# Designing a minibinder for a UPF0102 protein

The target is the UPF0102 protein GCM10011365_11590 from Pseudomonadota, or possibly one domain of it. The site spans a helix, a strand and nearby loops. Every structure and binding outcome here is computed, not measured.

Target sequence: MACEFLQQQGLTLLTGNFRIKAGEVDLIMQDGDTVVFIEVRYRRHQQWASAEESVTRAKQHRICQAAAAYLKKKHMTNRCYCRFDVVAINGSLTPPRINWIENAFQQTFFN

Starting 73-residue binder: MKVIGYDKHNGIRYRFELDLKTGKSVISEAGSEKPLLTFYYYIPKGELSDKELRELYYRLAKEELKEFLEENQ

A model of the two together, with the target as the first chain:
């Protein structure tokens, strides 16, 4: 489970499954002074192909839109560091293998 | 990060490292500072001792290296 894994790494859950009409974010967590927006991917096949390549430009845009809405709702826009991570889980393995890619893509919601 | 073992594959020696606090696993060619593979295994805290974790991670990481090398052949 991605949330439990990230909590073991020291992150604190802020909100799960944050959704607006224009986008969604699977997990929003706090890592020190940084708000982390996380896309969770589940894999059934044991491949080392990059998990970064599985997040399309369109999906990135939707995540960024949801992230911007969250920051606005919490009055945090331009008042915190943020980043976008991907957590790829190969749950067919025992124990599950996790590829955690910090800063997997950059925000685009004001460009 | 602590070295937990080495293994040889097709004449190349690989170094296996583990950070027991985070579970971060790194595989590198023995003479290289650049990681070849970086990953984690999720194991709930308290299920295994440090020794058991090192042994499990080393065994599993050898299989991961084998799979990675086969994919890139």
């Amino acid at each position: 489970m991605a949330c439990e894994f990230l909590q073991q790494q020291g992150l604190t859950l802020l909100t799960g499954n944050f959704r607006i009409k224009a986008g969604e974010v699977d997990l929003i967590m706090q890592d020190g002074d940084t708000v982390v927006f996380i896309e969770v991917r589940y894999r059934r096949h044991q491949q080392w192909a990059s998990a970064e390549e599985s997040v399309t430009r369109a999906k990135q845009h939707r995540i960024c839109q949801a992230a911007a809405a969250y920051l606005k709702k919490k009055h945090m826009t331009n008042r915190c560091y943020c980043r976008f991570d991907v957590v790829a889980i190969n749950g067919s393995l025992t124990p599950p293998r996790i590829n955690w890619i910090e800063n997997a893509f950059q925000q685009t919601f004001f460009n | 990060m602590k070295v937990i073992g080495y293994d040889k594959h097709n004449g190349i020696r690989y170094r296996f490292e583990l950070d027991l606090k985070t579970g971060k696993s790194v595989i590198s060619e023995a003479g290289s500072e650049k990681p070849l593979l970086t990953f984690y295994y999720y194991i709930p805290k308290g299920e295994l001792s440090d020794k058991e974790l090192r042994e499990l991670y080393y065994r599993l990481a050898k299989e991961e290296l084998k799979e990675f090398l086969e994919e890139n052949q």

The binder's Tyr40 pairs backbone to backbone with target Ile98, while the binder's helix lies against target Trp48 and Pro95. Each round makes swaps in the current lead, the best binder so far, and is judged against it.

## The binder's helix

Round 1. Binder Glu63 has no steady target contact, and Glu67 rests against target Gln46. What does E63V/E67V do?

Prediction: The pair is expected to enhance affinity greatly and becomes the current lead. Val63 meets target Leu93, as does binder Leu60, while Val67 touches target Gln46 and Trp48. Binder Tyr42 loses its backbone hydrogen bond to target Pro96. Valine probably suits the nonpolar leucine and tryptophan better than glutamate does, though neither swap is tested alone.

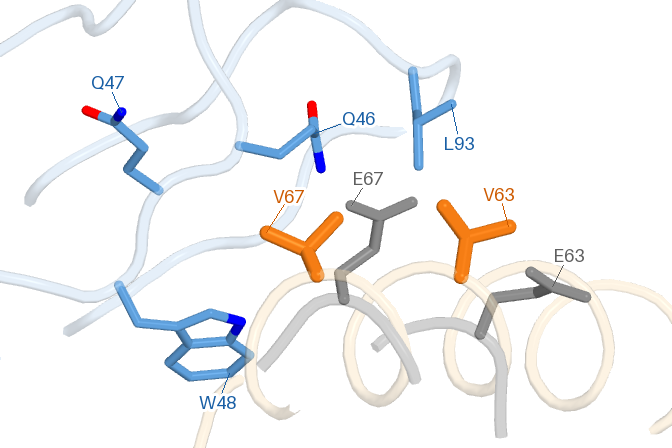
E67V/E63V beside target Gln46, Trp48 and Leu93, with old side chains gray, new ones orange and target residues blue. Throughout, dashed lines are the polar contacts of just the one model drawn; the description keeps to bonds found in a majority of the models.

Round 2. Binder Glu64 forms a salt bridge with target Arg97 and hydrogen bonds with Gln46 and Trp48. How does E64Q fare?

Prediction: Binding is far less likely, by the model, which finds no reliable placement. Glutamine is similar in size but neutral, so the charge pairing with target Arg97 appears important.

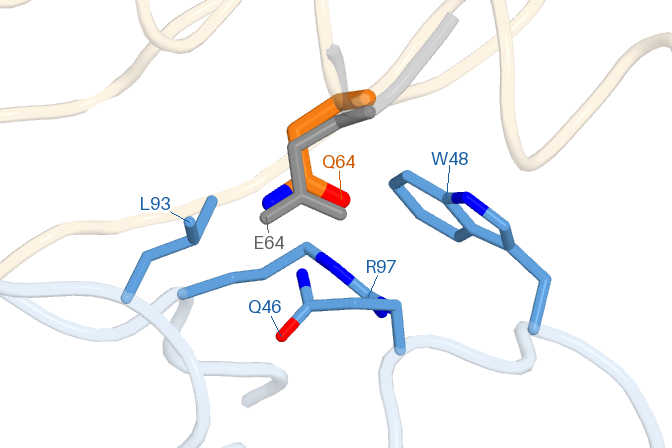
E64Q overlaid on the lead's pose, near target Gln46, Trp48 and Arg97.

Round 3. Binder Lys21 grazes target Gln8, and Tyr57 leans on target Pro95. What follows from K21R/Y57G?

Prediction: This is expected to be a much weaker binder, with an uncertain position. Glycine removes the ring and may loosen the helix, but Arg21 could contribute.

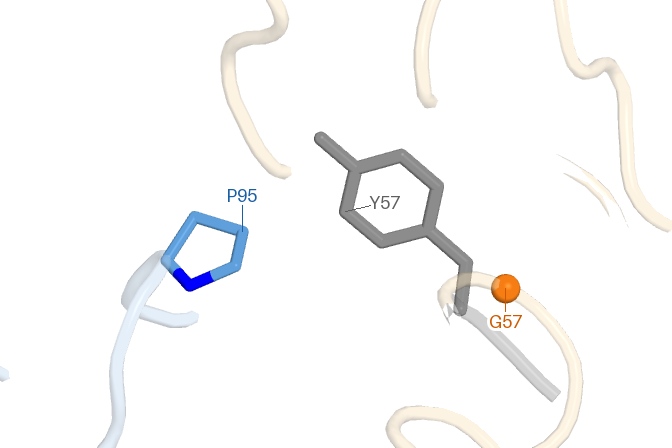
Y57G superimposed on the lead's pose, beside target Pro95.

Round 4. Y57F removes just the hydroxyl from that tyrosine beside target Pro95. What is the effect?

Prediction: The swap is expected to reduce affinity sharply. Phe57 has no steady target contact, and binder Leu60 and Val63 leave target Leu93. The hydroxyl may help position the helix.

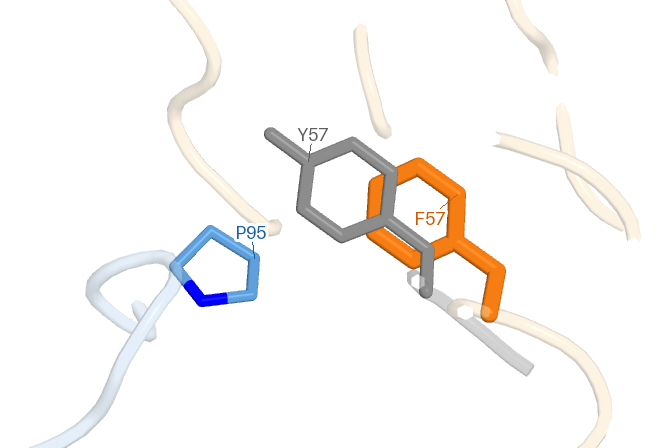
Y57F with target Pro95.

## The pairing strand and its surroundings

Round 5. Binder Leu37 touches target Trp48, and Tyr42 covers target Glu4, Phe5 and Gln8. What about L37F/Y42R?

Prediction: The model makes binding much less likely and settles on no clear arrangement. Arginine may fit poorly against target Phe5, or Phe37 may be too bulky.

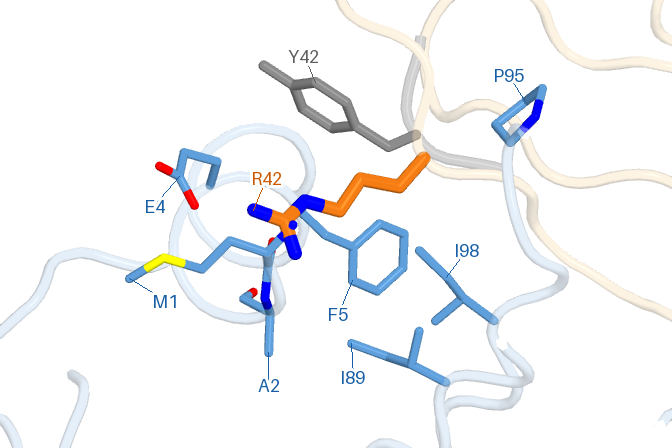
Y42R overlaid on the lead's pose, near target Glu4, Phe5 and Ile98.

Round 6. Binder Phe39 lies against target Trp48 and Arg97, and Leu60 against target Leu93 and Pro95. How does F39L/L60P compare?

Prediction: A far weaker binder is expected, and its placement is unresolved. Proline tends to break helices, and leucine lacks phenylalanine's flat face. Either could be responsible.

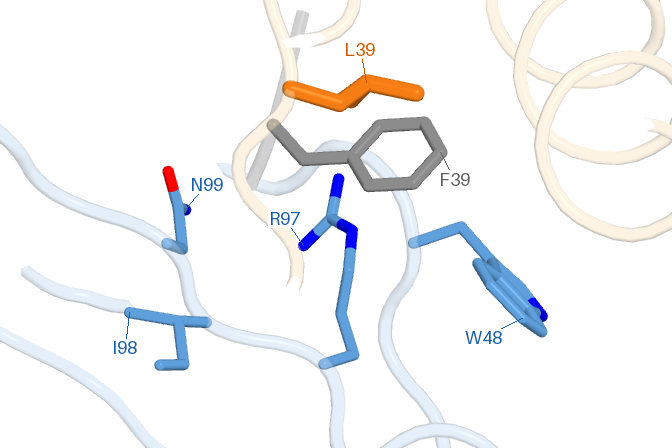
F39L near target Trp48 and Arg97.

Round 7. L60Q/E71A changes that same leucine along with binder Glu71, which touches target Gln47 and hydrogen bonds to the backbone of Trp48 and Ala49. What happens?

Prediction: These swaps are expected to reduce affinity substantially. Gln60 touches target Thr94 and Pro95, but both it and binder Val63 lose Leu93. Ala71 makes no lasting contact. Lost nonpolar packing and lost hydrogen bonds may both count.

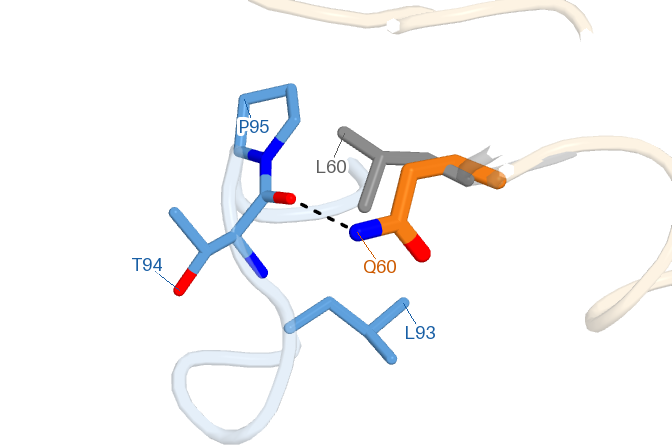
L60Q with target Leu93, Thr94 and Pro95.

Round 8. Binder Gly23, in a neighboring strand, has no steady contact with the target. What does G23N bring?

Prediction: The variant is far less likely to bind, by the model. Asn23 also stays off the target, yet binder Tyr40, Tyr57 and Leu60 lose packing against target Ile98, Pro95 and Leu93, respectively. The added side chain may disturb the binder's fold.

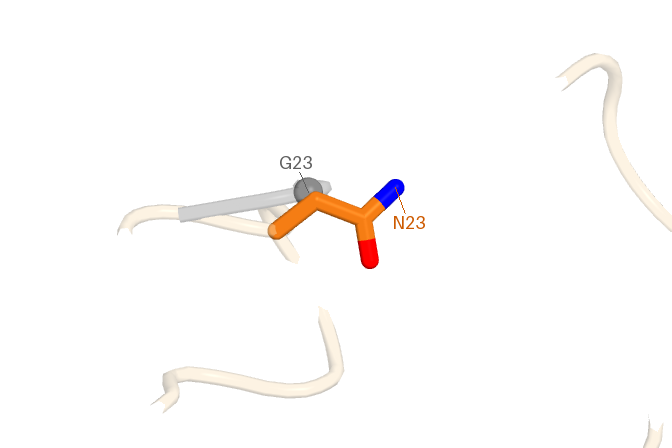
G23N, with no target residue close enough to draw.

Round 9. Binder Phe39 adjoins target Trp48 and Arg97, while Ile43 makes a backbone hydrogen bond to target Gln8. Where does F39L/I43T lead?

Prediction: It is expected to be a much weaker binder, with no dependable pose. Sharing F39L with round 6 casts suspicion on losing the ring, without isolating it.

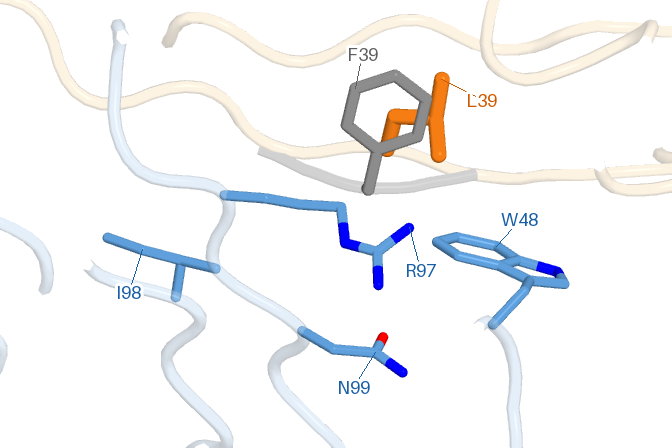
F39L beside target Trp48, Arg97 and Ile98.

Round 10. Binder Tyr40 packs against target Phe5, Ile98 and Trp100, whereas Leu56 has no steady contact. What comes of Y40I/L56K?

Prediction: The model rates binding far less likely and cannot place the binder confidently. Isoleucine may cover this aromatic patch poorly, though Lys56 could also interfere.

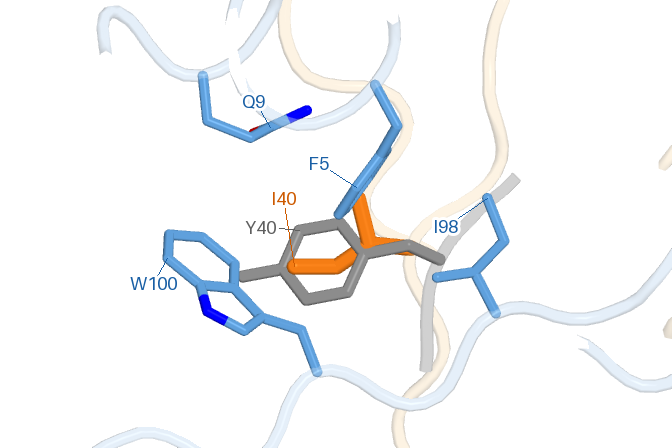
Y40I laid onto the lead's pose, near target Phe5, Ile98 and Trp100.

Round 11. Y40K/E71D alters that tyrosine and the glutamate bonded to the backbone of target Trp48 and Ala49. What is the result?

Prediction: Together they are expected to reduce affinity steeply, and no convincing complex emerges. Lysine would put a charge on a nonpolar patch, and aspartate may be too short for the backbone bonds.

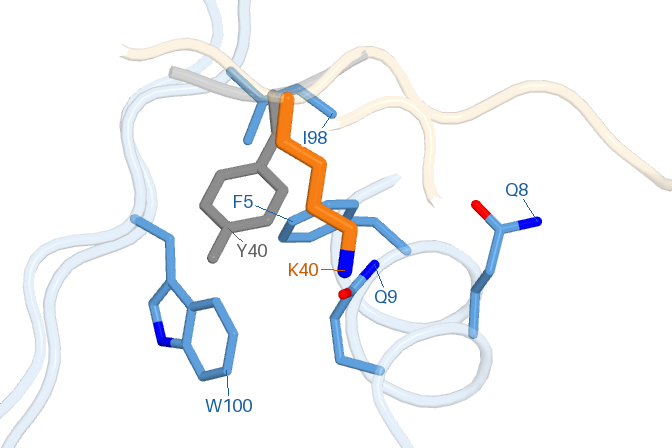
Y40K overlaid on the lead's pose, near target Phe5, Gln9 and Trp100.

## Around the target's Trp48 and Pro95

Round 12. Binder Leu37 and Phe68 both touch target Trp48. How does L37F/F68L perform?

Prediction: A far weaker binder is expected. Binder Phe37 and Phe39 come away from target Trp48, Leu68 only brushes it and Arg97, and packing on target Leu93 is lost. The ring's location seems to matter, since moving it does not preserve the fit.

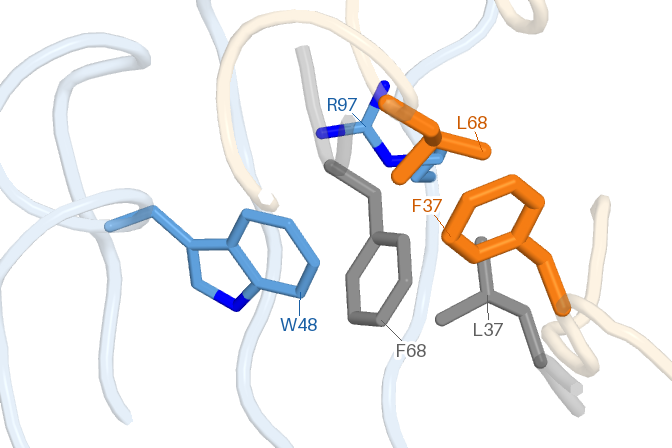
F68L/L37F with target Trp48 and Arg97.

Round 13. Binder Ile43 bonds through its backbone to target Gln8, and Glu71 to the backbone of target Trp48 and Ala49. What does I43V/E71Q do?

Prediction: The pair is expected to enhance affinity and becomes the current lead. Val43 keeps the bond to target Gln8. Gln71 still packs against and hydrogen bonds to target Trp48, but loses Gln47 and Ala49. Position 71 apparently needs no charge, though the contacts do not explain the gain.

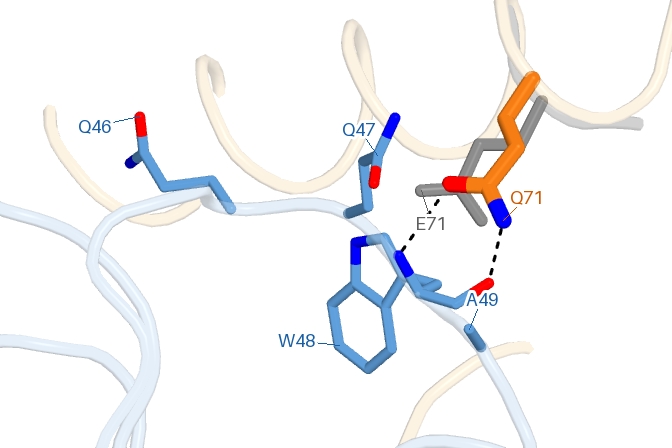
E71Q near target Gln47, Trp48 and Ala49.

Round 14. Binder Leu60 sits against target Leu93 and Pro95. What is the effect of L60K?

Prediction: Binding becomes much less likely, by the model. Lys60 hydrogen bonds to the backbone of target Thr94, but gives up leucine's packing, and binder Val63 also leaves target Leu93. The bond seemingly cannot replace the nonpolar fit, consistent with round 7.

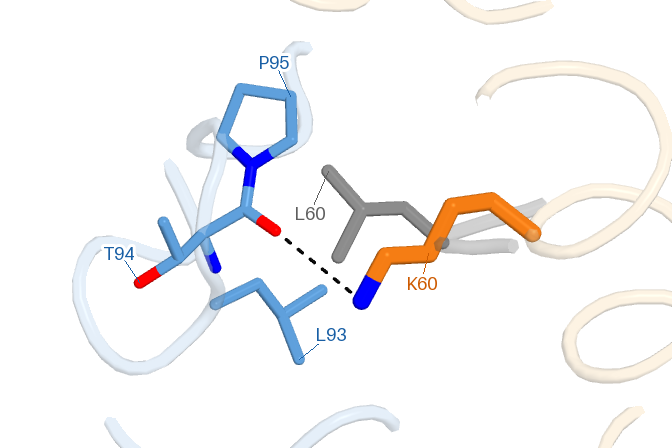
L60K beside target Leu93, Thr94 and Pro95.

Round 15. F39M/L60E replaces that leucine and the ring facing target Trp48 and Arg97. How does it compare?

Prediction: It is expected to reduce affinity heavily, leaving the pose undetermined. Flexible methionine may be a poor substitute for a ring, and glutamate for a nonpolar residue, but their effects cannot be separated.

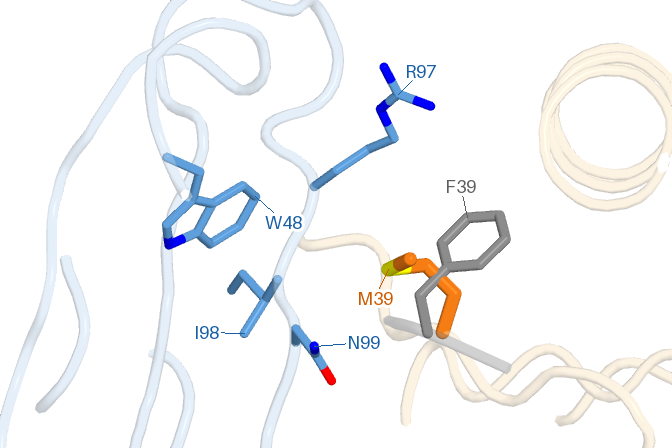
F39M near target Trp48 and Arg97.

Round 16. Binder Ser25, a strand residue, makes no steady target contact. What follows from S25I?

Prediction: This is expected to be a stronger binder and becomes the current lead. Ile25 also stays off the target. Binder Tyr40 gains target Gln9, and Val43 and Leu56 meet target Pro95, while Tyr57 leaves it and Val43 loses its bond to target Gln8. Isoleucine favors strands and may steady the fold.

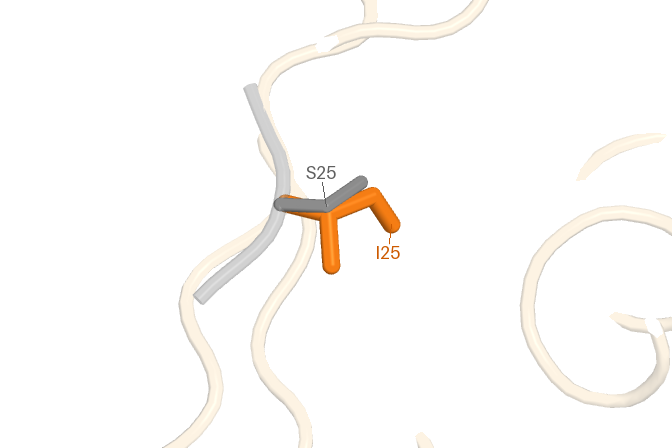
S25I, with no target residue near enough to show.

## What the target wants from a binder

The best design overall carries S25I/I43V/E63V/E67V/E71Q. It has a confidently modelled interface and is expected to be a far stronger binder than the start.

Final sequence: MKVIGYDKHNGIRYRFELDLKTGKIVISEAGSEKPLLTFYYYVPKGELSDKELRELYYRLAKVELKVFLEQNQ

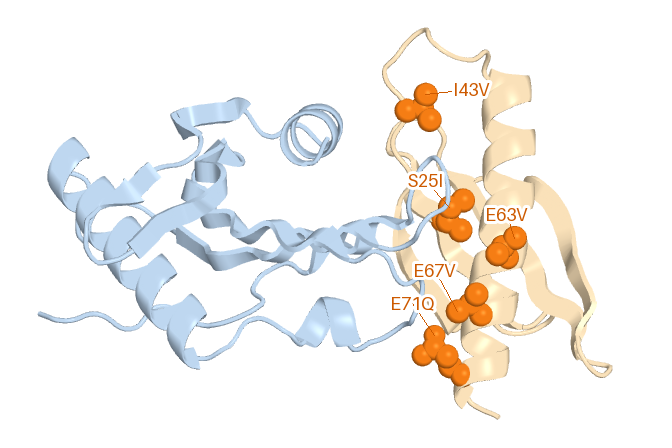
The final complex, with the target pale blue, the binder pale orange and side chains that differ from the start as orange spheres.

The predictions favor a negative charge at binder position 64, opposite target Arg97, and nonpolar side chains at 60 and 63, against target Leu93 and Pro95. Around target Trp48, they favor Leu37, aromatic rings at 39 and 68, valine at 67 and a long hydrogen-bonding residue such as glutamine at 71. Binder Tyr40 pairs with target Ile98 and covers Phe5 and Trp100, while Tyr42 lies along the target's helix. Only the preferences at 60 and 64 among these rest on single swaps.

The predictions also favor the supporting binder residues Gly23, Ile25 and Tyr57, probably for their effect on shape. They argue against neutralizing Glu64, putting a charge at 60 and, less conclusively, removing the interface's aromatic rings.